Client: An arginine on one of the target's loops stands out, with three of the binder's aspartates paired against it. The target is a cupin domain-containing protein from Solirubrobacterales, possibly just one domain of it, and the binder is an antibody Fv.

Target: MTGFSTVNLLEIEDSTGDRAPGMEARFGRKHLNSRDLGVSLFRYAPNLRSPMAHSHREQEEAYVVVAGSGRVLLDDQVQDLHQWDVVRVAPEIVRAFEAGPNGLDIIAIGGPKPPEGDGVPGTAAWPDAQ

Starting design: VH: QVQLQQSGAELMKPGASVKISCKATGYDFELSLVAWVKQRPGHGLEWIGEINPYYGGANYNEKFKGKATFTADTSSNTAYMQLSSLTSEDSAVYYCARWDPLFWDFDYWGQGTTLTVSS VL: DIQMTQTTSSLSASLGDRVTISCRASQDVKKYVNWYQQKPDGTVKLLIYYASKLFSGVPSRFSGSGSGTDYSLTISNLEQEDIATYFCQQSLSRPYTFGGGTKLEIK

Backbone model:
Amino acid sequence: MTGFSTVNLLEIEDSTGDRAPGMEARFGRKHLNSRDLGVSLFRYAPNLRSPMAHSHREQEEAYVVVAGSGRVLLDDQVQDLHQWDVVRVAPEIVRAFEAGPNGLDIIAIGGPKPPEGDGVPGTAAWPDAQ
Amino acid sequence: QVQLQQSGAELMKPGASVKISCKATGYDFELSLVAWVKQRPGHGLEWIGEINPYYGGANYNEKFKGKATFTADTSSNTAYMQLSSLTSEDSAVYYCARWDPLFWDFDYWGQGTTLTVSS
Amino acid sequence: DIQMTQTTSSLSASLGDRVTISCRASQDVKKYVNWYQQKPDGTVKLLIYYASKLFSGVPSRFSGSGSGTDYSLTISNLEQEDIATYFCQQSLSRPYTFGGGTKLEIK
């Protein structure tokens, strides 16, 4: 195992396939061969709301807005997102994203991941219908 | 595109062990879980558990702990389920299925493997 | 464990009919209900996920609905190829569980 690795997230295949039009998900953990860190790119087309909401069993996550703008739903609360905002989210908090009129690109950073999986289905409590 | 090809039917004696394979093509094997499902007439479908091929970690339904053991070989994109100490209750069709972690469903299924345990 | 119940085990209908198959969860499953079709040859396919979302490539005559504990699958304009057994399944929490199935026959 080498002490360092490099990958371009845009060169990682999009894992959404045809199931999430307007969304991209590119997972870096495997491609970096990372033990303790997940680093992933999520891209949302203009005005797109995440198809699903979720939480985690163990992973704390942080999300960095690298382009565009939007909103994040955190349990039942909504916050505006602007470029270079960073949102830290405790595992149990249900989260979902909505892109603004120019789209939304986020880097998600996760901690150590249990081998049996970490994601938990959630219900989005957006205050407004889409 | 996505395909899960299972090994063929098995005829086994009580007390033996069997290993069923599930070869995946058309997707990145390490990015999804592989689940196993049992179907007996009159008992419907039962989730046995799942394996993460990248980490090797597995979740088992408590009902099948000690009966089923999952492994995965990422070099051949093949998941395996071993069933031990076979009894007639293990006679069933066994499916593998891909768990889609973005949508929480079993979106693609293997063709099924029939196991018959008889003395 | 969450129990999924399909009280109707078999159903006969005519070509062109609209049929509805019901599924009840033992507790609120928050729309994490999926529907699968098992053909007579054993082939299993996903039809509907998250209670009402149509899986890629599935004909639009299939639809799902429901919330809380009560869910249903509707097949409009029934076709010969729809002869199958239909299973609901909850994906809210492990162990994931299936309904007992509803076998659909064309009379």

Consultant: That is target Arg19, numbering sequentially along each chain, and its partners are heavy-chain Asp100, Asp105 and Asp107. Nearby, heavy-chain Trp104 and light-chain Tyr32 lie against target Met52 and Pro121, while heavy-chain Asp28 and Glu30 pair with target Lys30. All structures and binding effects here are model predictions, not experimental findings.

Client: For the first trial, how does heavy-chain Leu31Arg look for binding?

Consultant: Unremarkable, with predicted binding unchanged. This CDR-H1 leucine only grazes target Glu13 and Ser15. Arginine lies against target Phe27 and hydrogen-bonds to its backbone, but the new contacts bring no clear benefit, so leucine stays.

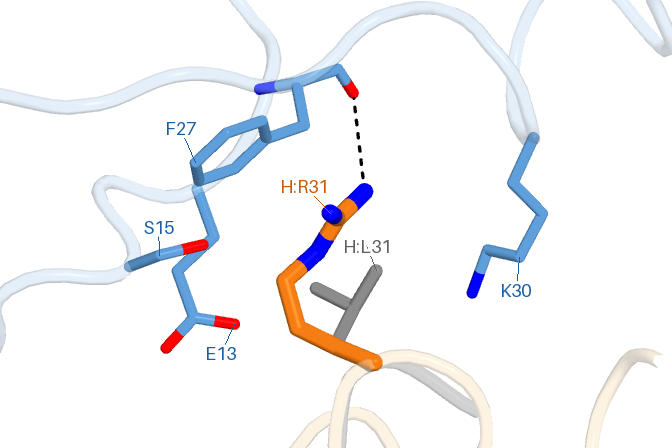
Heavy-chain Leu31Arg near target Glu13, Ser15, Phe27 and Lys30, with the old side chain gray, the new one orange and target residues blue. Dashes in these pictures mark polar contacts in a single prediction; only those that persist from model to model count as bonds in the text.

Client: Would heavy-chain Trp99Phe/Asp105Ala be a step backward?

Consultant: Yes, predicted binding worsens greatly. Neither aromatic residue at CDR-H3 position 99 makes a steady target contact. Alanine at 105 gives up a salt bridge to target Arg19, and heavy-chain Arg98 now sits near that like charge. Lost charge pairing is a plausible cause, though the tryptophan could also support the loop's shape. Both mutations are dropped.

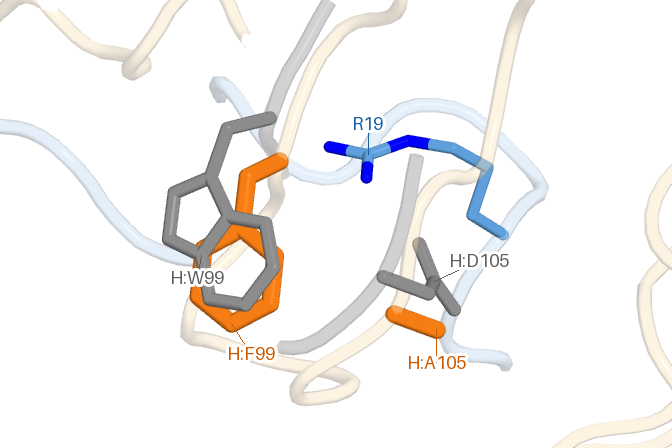
Heavy-chain Trp99Phe/Asp105Ala with target Arg19.

Client: Would light-chain Lys30Ile hurt the binder's grip on the target?

Consultant: No, it is predicted to improve it. The CDR-L1 lysine hardly reaches target Thr123, whereas isoleucine rests on both Gly122 and Thr123. Heavy-chain Phe103 also gains contact with target Met52. A compact nonpolar group probably suits this uncharged stretch better than a flexible, charged one. This becomes the best design so far.

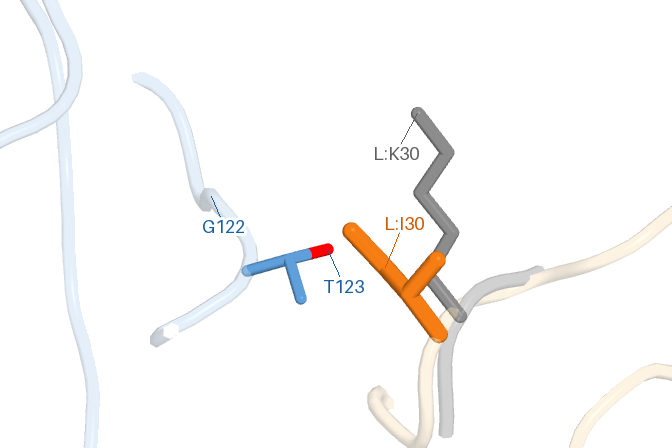
Light-chain Lys30Ile beside target Gly122 and Thr123.

Client: How do you rate heavy-chain Asn52Gly with light-chain Ser91Thr?

Consultant: Very poorly; predicted binding deteriorates sharply. The CDR-H2 asparagine only brushes target Pro115, as the CDR-L3 serine does target Pro121. The variant has no reliably predicted pose, so its contacts cannot be read. Glycine might loosen its loop, or threonine might crowd its neighbors, but the effects cannot be separated. Neither is kept.

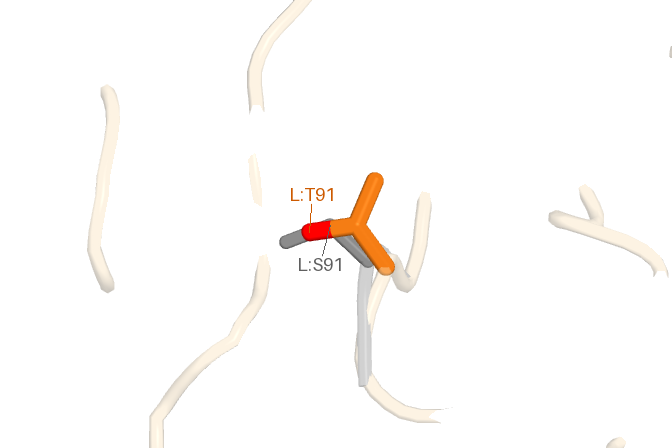
Light-chain Ser91Thr laid onto the earlier design's pose, with no target residue close enough to draw.

Client: Would light-chain Tyr32Val set the binder back?

Consultant: No, the prediction is more like standing still. The CDR-L1 tyrosine hydrogen-bonds to the backbone of target Ala53 and Gly122 and lies against Pro121 and Gly122. Valine keeps only Pro121. Light-chain Ile30 also reaches that proline, and heavy-chain Trp104 shifts from target Gly119 and Val120 toward His54. That repacking may offset the lost hydrogen bonds. Tyrosine stays.

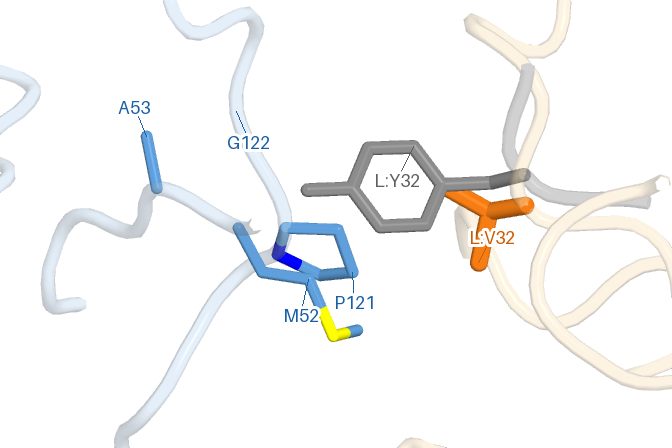
Light-chain Tyr32Val among target Met52, Ala53, Pro121 and Gly122.

Client: Would the light-chain Ser56Asn variant loosen the binder's hold?

Consultant: No, predicted binding holds steady. In CDR-L2, serine skims target Asp18 and Arg19, while the longer asparagine touches Asp18 and hydrogen-bonds to it. Such a bond may be worth little more than the bonds to water it replaces. Serine is retained.

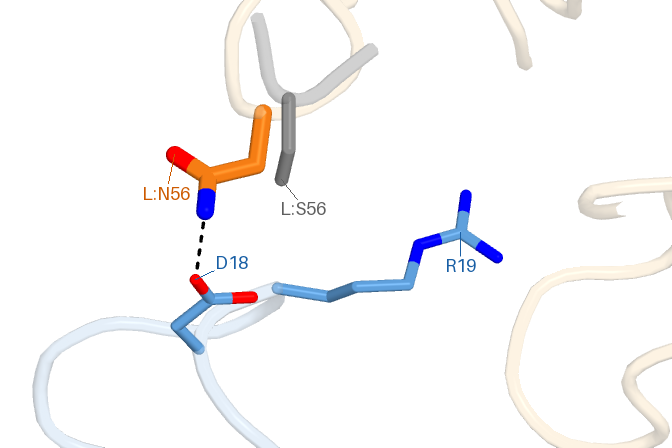
Light-chain Ser56Asn next to target Asp18 and Arg19.

Client: What is the outlook for heavy-chain Asp28Asn?

Consultant: Poor; predicted binding deteriorates. The CDR-H1 aspartate forms a salt bridge with Lys30 on a target helix. Asparagine, similar in shape but neutral, hydrogen-bonds to target Glu13 instead. Heavy-chain Tyr55 gains packing on target Arg29, and heavy-chain Phe103 trades target Met52 for Pro51. The comparison suggests that the negative charge matters, so aspartate stays.

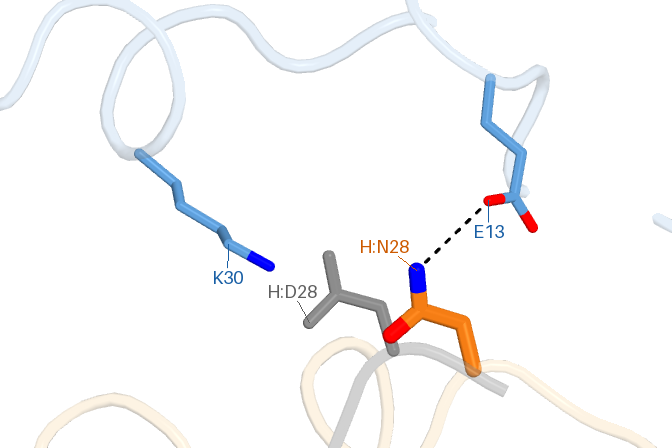
Heavy-chain Asp28Asn with target Glu13 and Lys30.

Client: Would light-chain Tyr32Met/Tyr49His be a step backward?

Consultant: Yes, modelled binding worsens. Methionine touches target Met52 and Pro121 but cannot make the tyrosine's backbone hydrogen bonds. At framework position 49, tyrosine lies against target Arg19, which the smaller histidine scarcely reaches. Heavy-chain Phe103 loses target Met52, and heavy-chain Trp104 shifts as it does with Tyr32Val. Since that valine is tolerated, position 49 is a suspect, though neither mutation is isolated. Both tyrosines stay.

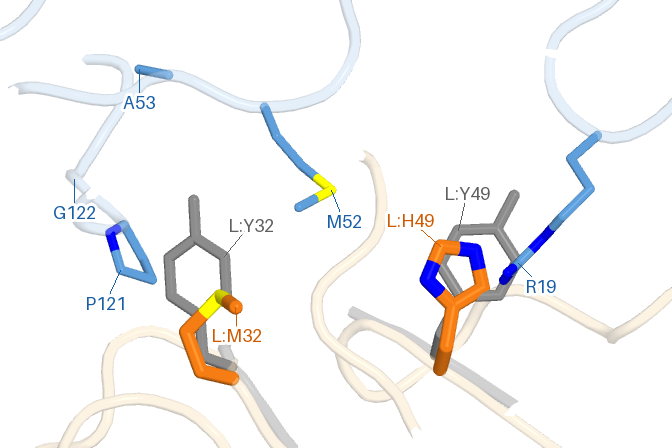
Light-chain Tyr32Met/Tyr49His with target Arg19, Met52, Ala53, Pro121 and Gly122.

Client: Would light-chain Leu92Ile weaken the grip?

Consultant: No, binding is expected to hold steady. Both side chains at this CDR-L3 position only graze target Pro121, so moving the branch point presumably changes little that the target meets. Leucine remains.

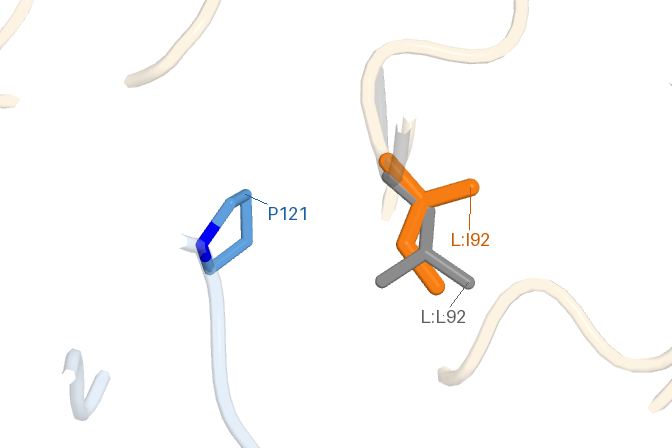
Light-chain Leu92Ile near target Pro121.

Client: How does heavy-chain Ala58Thr/Pro101Glu look?

Consultant: Promising: predicted binding improves. In CDR-H2, threonine is as marginal to target Glu116 as alanine is. In CDR-H3, a proline with no steady target contact gives way to a glutamate that forms a salt bridge with target Lys113. That charge pair is the likelier explanation, although the mutations arrive together. Both enter the best design so far.

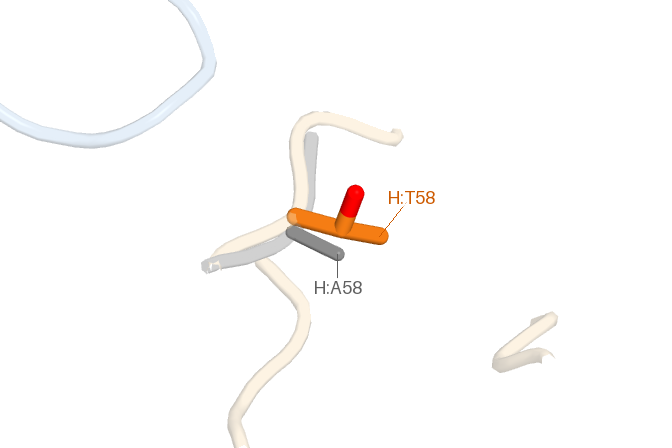
Heavy-chain Ala58Thr, with no target residue close enough to draw.

Client: Would light-chain Lys53Leu lose ground?

Consultant: No, it is a predicted step forward. The CDR-L2 lysine makes only glancing contact with target Pro51, while leucine settles against it. A proline ring offers a hydrocarbon surface and no partner for a charge, which probably favors leucine. The mutation joins the best design so far.

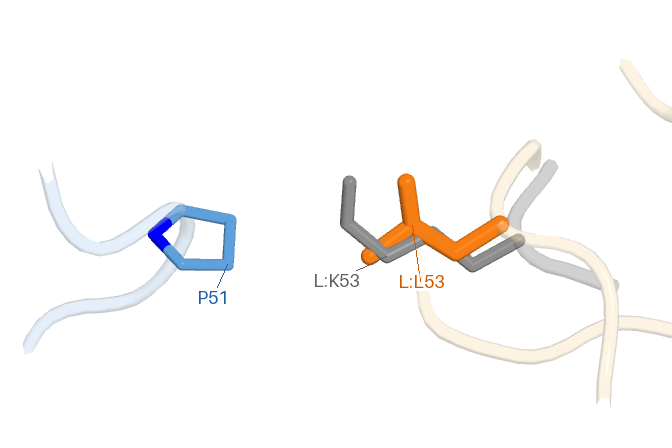
Light-chain Lys53Leu beside target Pro51.

Client: Would the light-chain Ser91Arg variant hurt the binder's grip?

Consultant: Yes, it is predicted to weaken binding severely. Arginine gets no more from target Pro121 than serine does. Meanwhile, heavy-chain Leu102 loses target Ser15 and Phe27, and heavy-chain Trp104 exchanges target Val120 for His54. I infer that the long, charged side chain disturbs how CDR-H3 sits. Serine stays.

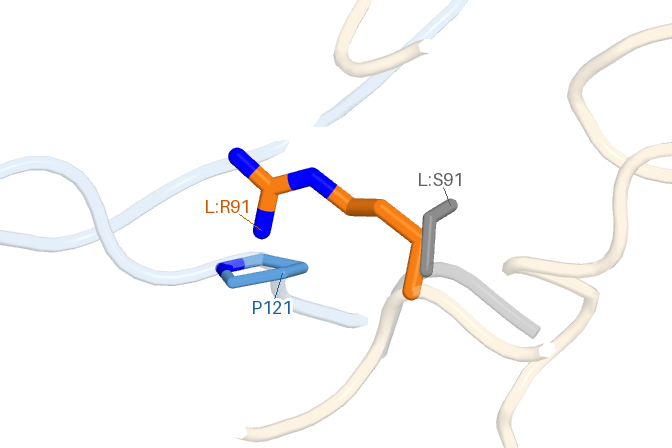
Light-chain Ser91Arg near target Pro121.

Client: What are the prospects for light-chain Tyr32Asp/Tyr49Phe?

Consultant: Poor, with a decline in computed binding. Aspartate keeps target Pro121 but loses Met52, Gly122 and the backbone hydrogen bonds. Phenylalanine still lies against target Arg19, but lacks the tyrosine's hydrogen bond to that backbone and its contact with Met52. Heavy-chain Trp104 repacks and light-chain Arg94 gains a hydrogen bond to target Glu116's backbone, apparently without compensating. A charge on a nonpolar patch, the missing hydroxyl at 49, or both could be responsible. The pair is discarded.

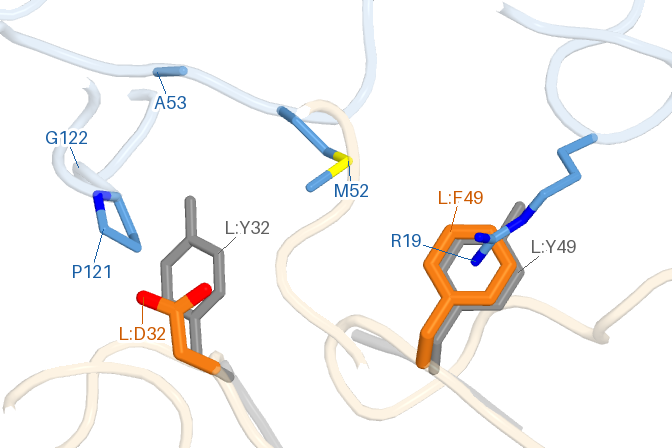
Light-chain Tyr32Asp/Tyr49Phe with target Arg19, Met52, Ala53, Pro121 and Gly122.

Client: Would heavy-chain Tyr55Lys be a setback?

Consultant: No, the design stands about still in the predictions. The CDR-H2 tyrosine hydrogen-bonds to target Arg29 and lies against Lys113 and Pro115; lysine only brushes Pro115. Heavy-chain Asn52 gains a hydrogen bond to that proline's backbone, but the contacts do not fully explain the tolerance. Tyrosine is kept.

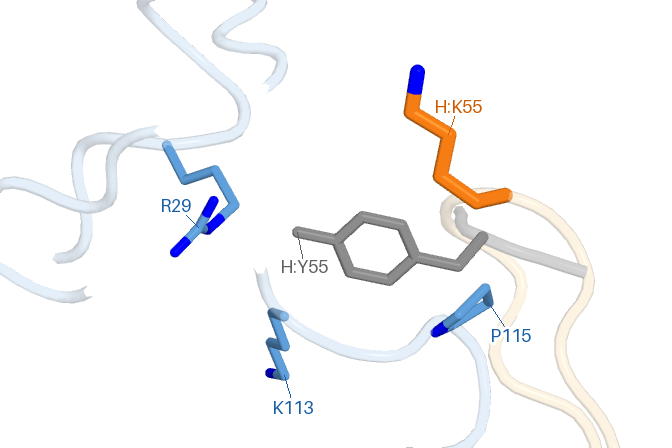
Heavy-chain Tyr55Lys among target Arg29, Lys113 and Pro115.

Client: Would light-chain Ser91Phe cost the binder some of its hold?

Consultant: Yes, predicted binding weakens drastically. Where serine only skims target Pro121, phenylalanine reaches Met52, as heavy-chain Trp104 now does. However, heavy-chain Leu102 loses target Phe27, and light-chain Ile30 loses target Gly122. With arginine also faring badly, limited room seems a better explanation than charge alone. Serine remains.

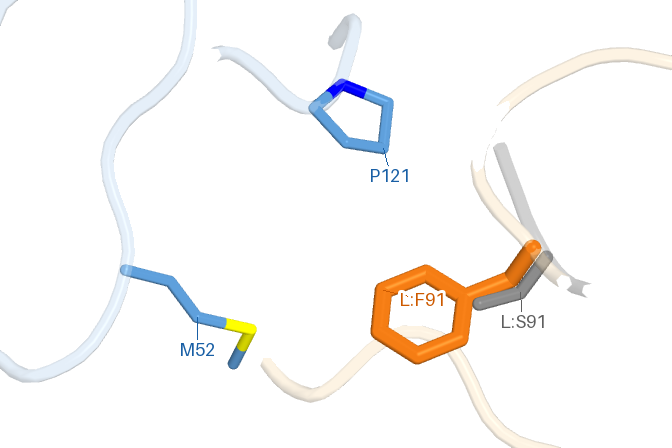
Light-chain Ser91Phe with target Met52 and Pro121.

Client: How does light-chain Leu92Tyr look for binding?

Consultant: Unremarkable, with no real predicted change. Tyrosine stays on the fringe of target Pro121, like leucine and isoleucine, and light-chain Tyr32 loses its packing on target Gly122 at no evident cost. This position seems to have room for a ring but little to offer it. Leucine stays.

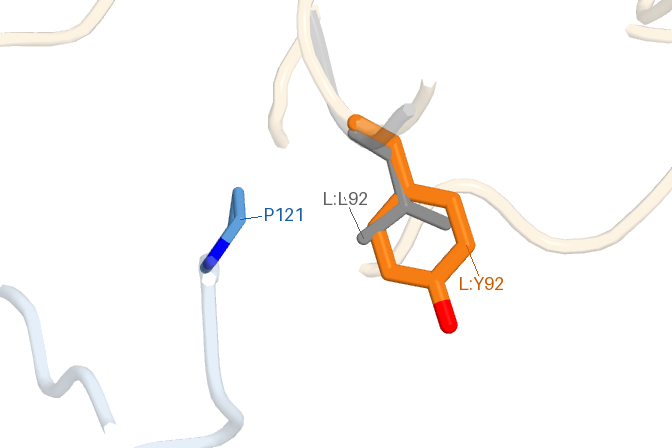
Light-chain Leu92Tyr near target Pro121.

Client: Would heavy-chain Leu102Ile be a step backward?

Consultant: No, modelled binding stays level. The CDR-H3 leucine rests on target Ser15, Thr16 and Phe27. Isoleucine lets go of Thr16 but keeps the other two, which appears to be enough. Leucine is retained.

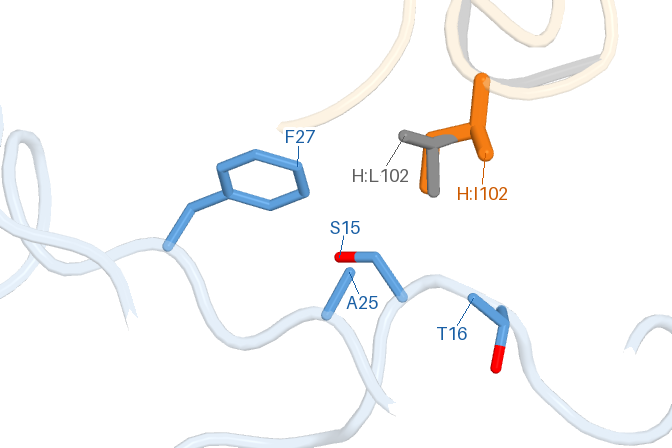
Heavy-chain Leu102Ile with target Ser15, Thr16, Ala25 and Phe27.

Client: Which design comes out best overall?

Consultant: The one carrying heavy-chain Ala58Thr/Pro101Glu and light-chain Lys30Ile/Lys53Leu. It is predicted to bind far better than the starting design, with a confidently modelled interface.

Final design: VH: QVQLQQSGAELMKPGASVKISCKATGYDFELSLVAWVKQRPGHGLEWIGEINPYYGGTNYNEKFKGKATFTADTSSNTAYMQLSSLTSEDSAVYYCARWDELFWDFDYWGQGTTLTVSS VL: DIQMTQTTSSLSASLGDRVTISCRASQDVIKYVNWYQQKPDGTVKLLIYYASLLFSGVPSRFSGSGSGTDYSLTISNLEQEDIATYFCQQSLSRPYTFGGGTKLEIK

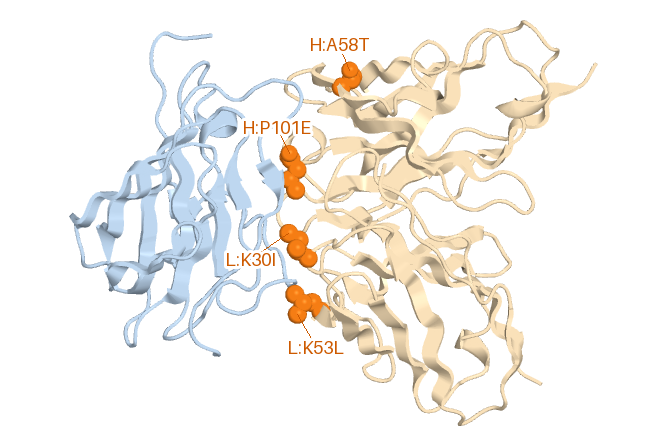
The whole final complex, with the target pale blue, the binder pale orange and side chains that differ from the start as orange spheres.

Client: So what does this target want from a binder?

Consultant: The predictions favor acidic side chains facing its positive charges: heavy-chain Asp100, Asp105 and Asp107 around target Arg19, heavy-chain Asp28 and Glu30 at target Lys30, and heavy-chain Glu101 at target Lys113. Of these, only Asp28 is tested alone.

On the uncharged patches, they favor branched nonpolar residues over lysine: light-chain Ile30 at target Gly122 and Thr123, and light-chain Leu53 at target Pro51. Heavy-chain position 102 accepts leucine or isoleucine against target Phe27. Aromatic rings supply much of the remaining contact, with heavy-chain Phe103 and light-chain Tyr49 on target Arg19 and Met52, and heavy-chain Trp104 and light-chain Tyr32 on target Pro121.

They argue against removing the acidic partners, replacing light-chain Tyr32 and Tyr49 together, or putting a bulky residue at light-chain 91, where little direct contact does not mean freedom to change. The substitutions at heavy-chain 31 and 55 and light-chain 56 and 92 make little predicted difference, even where they add a hydrogen bond.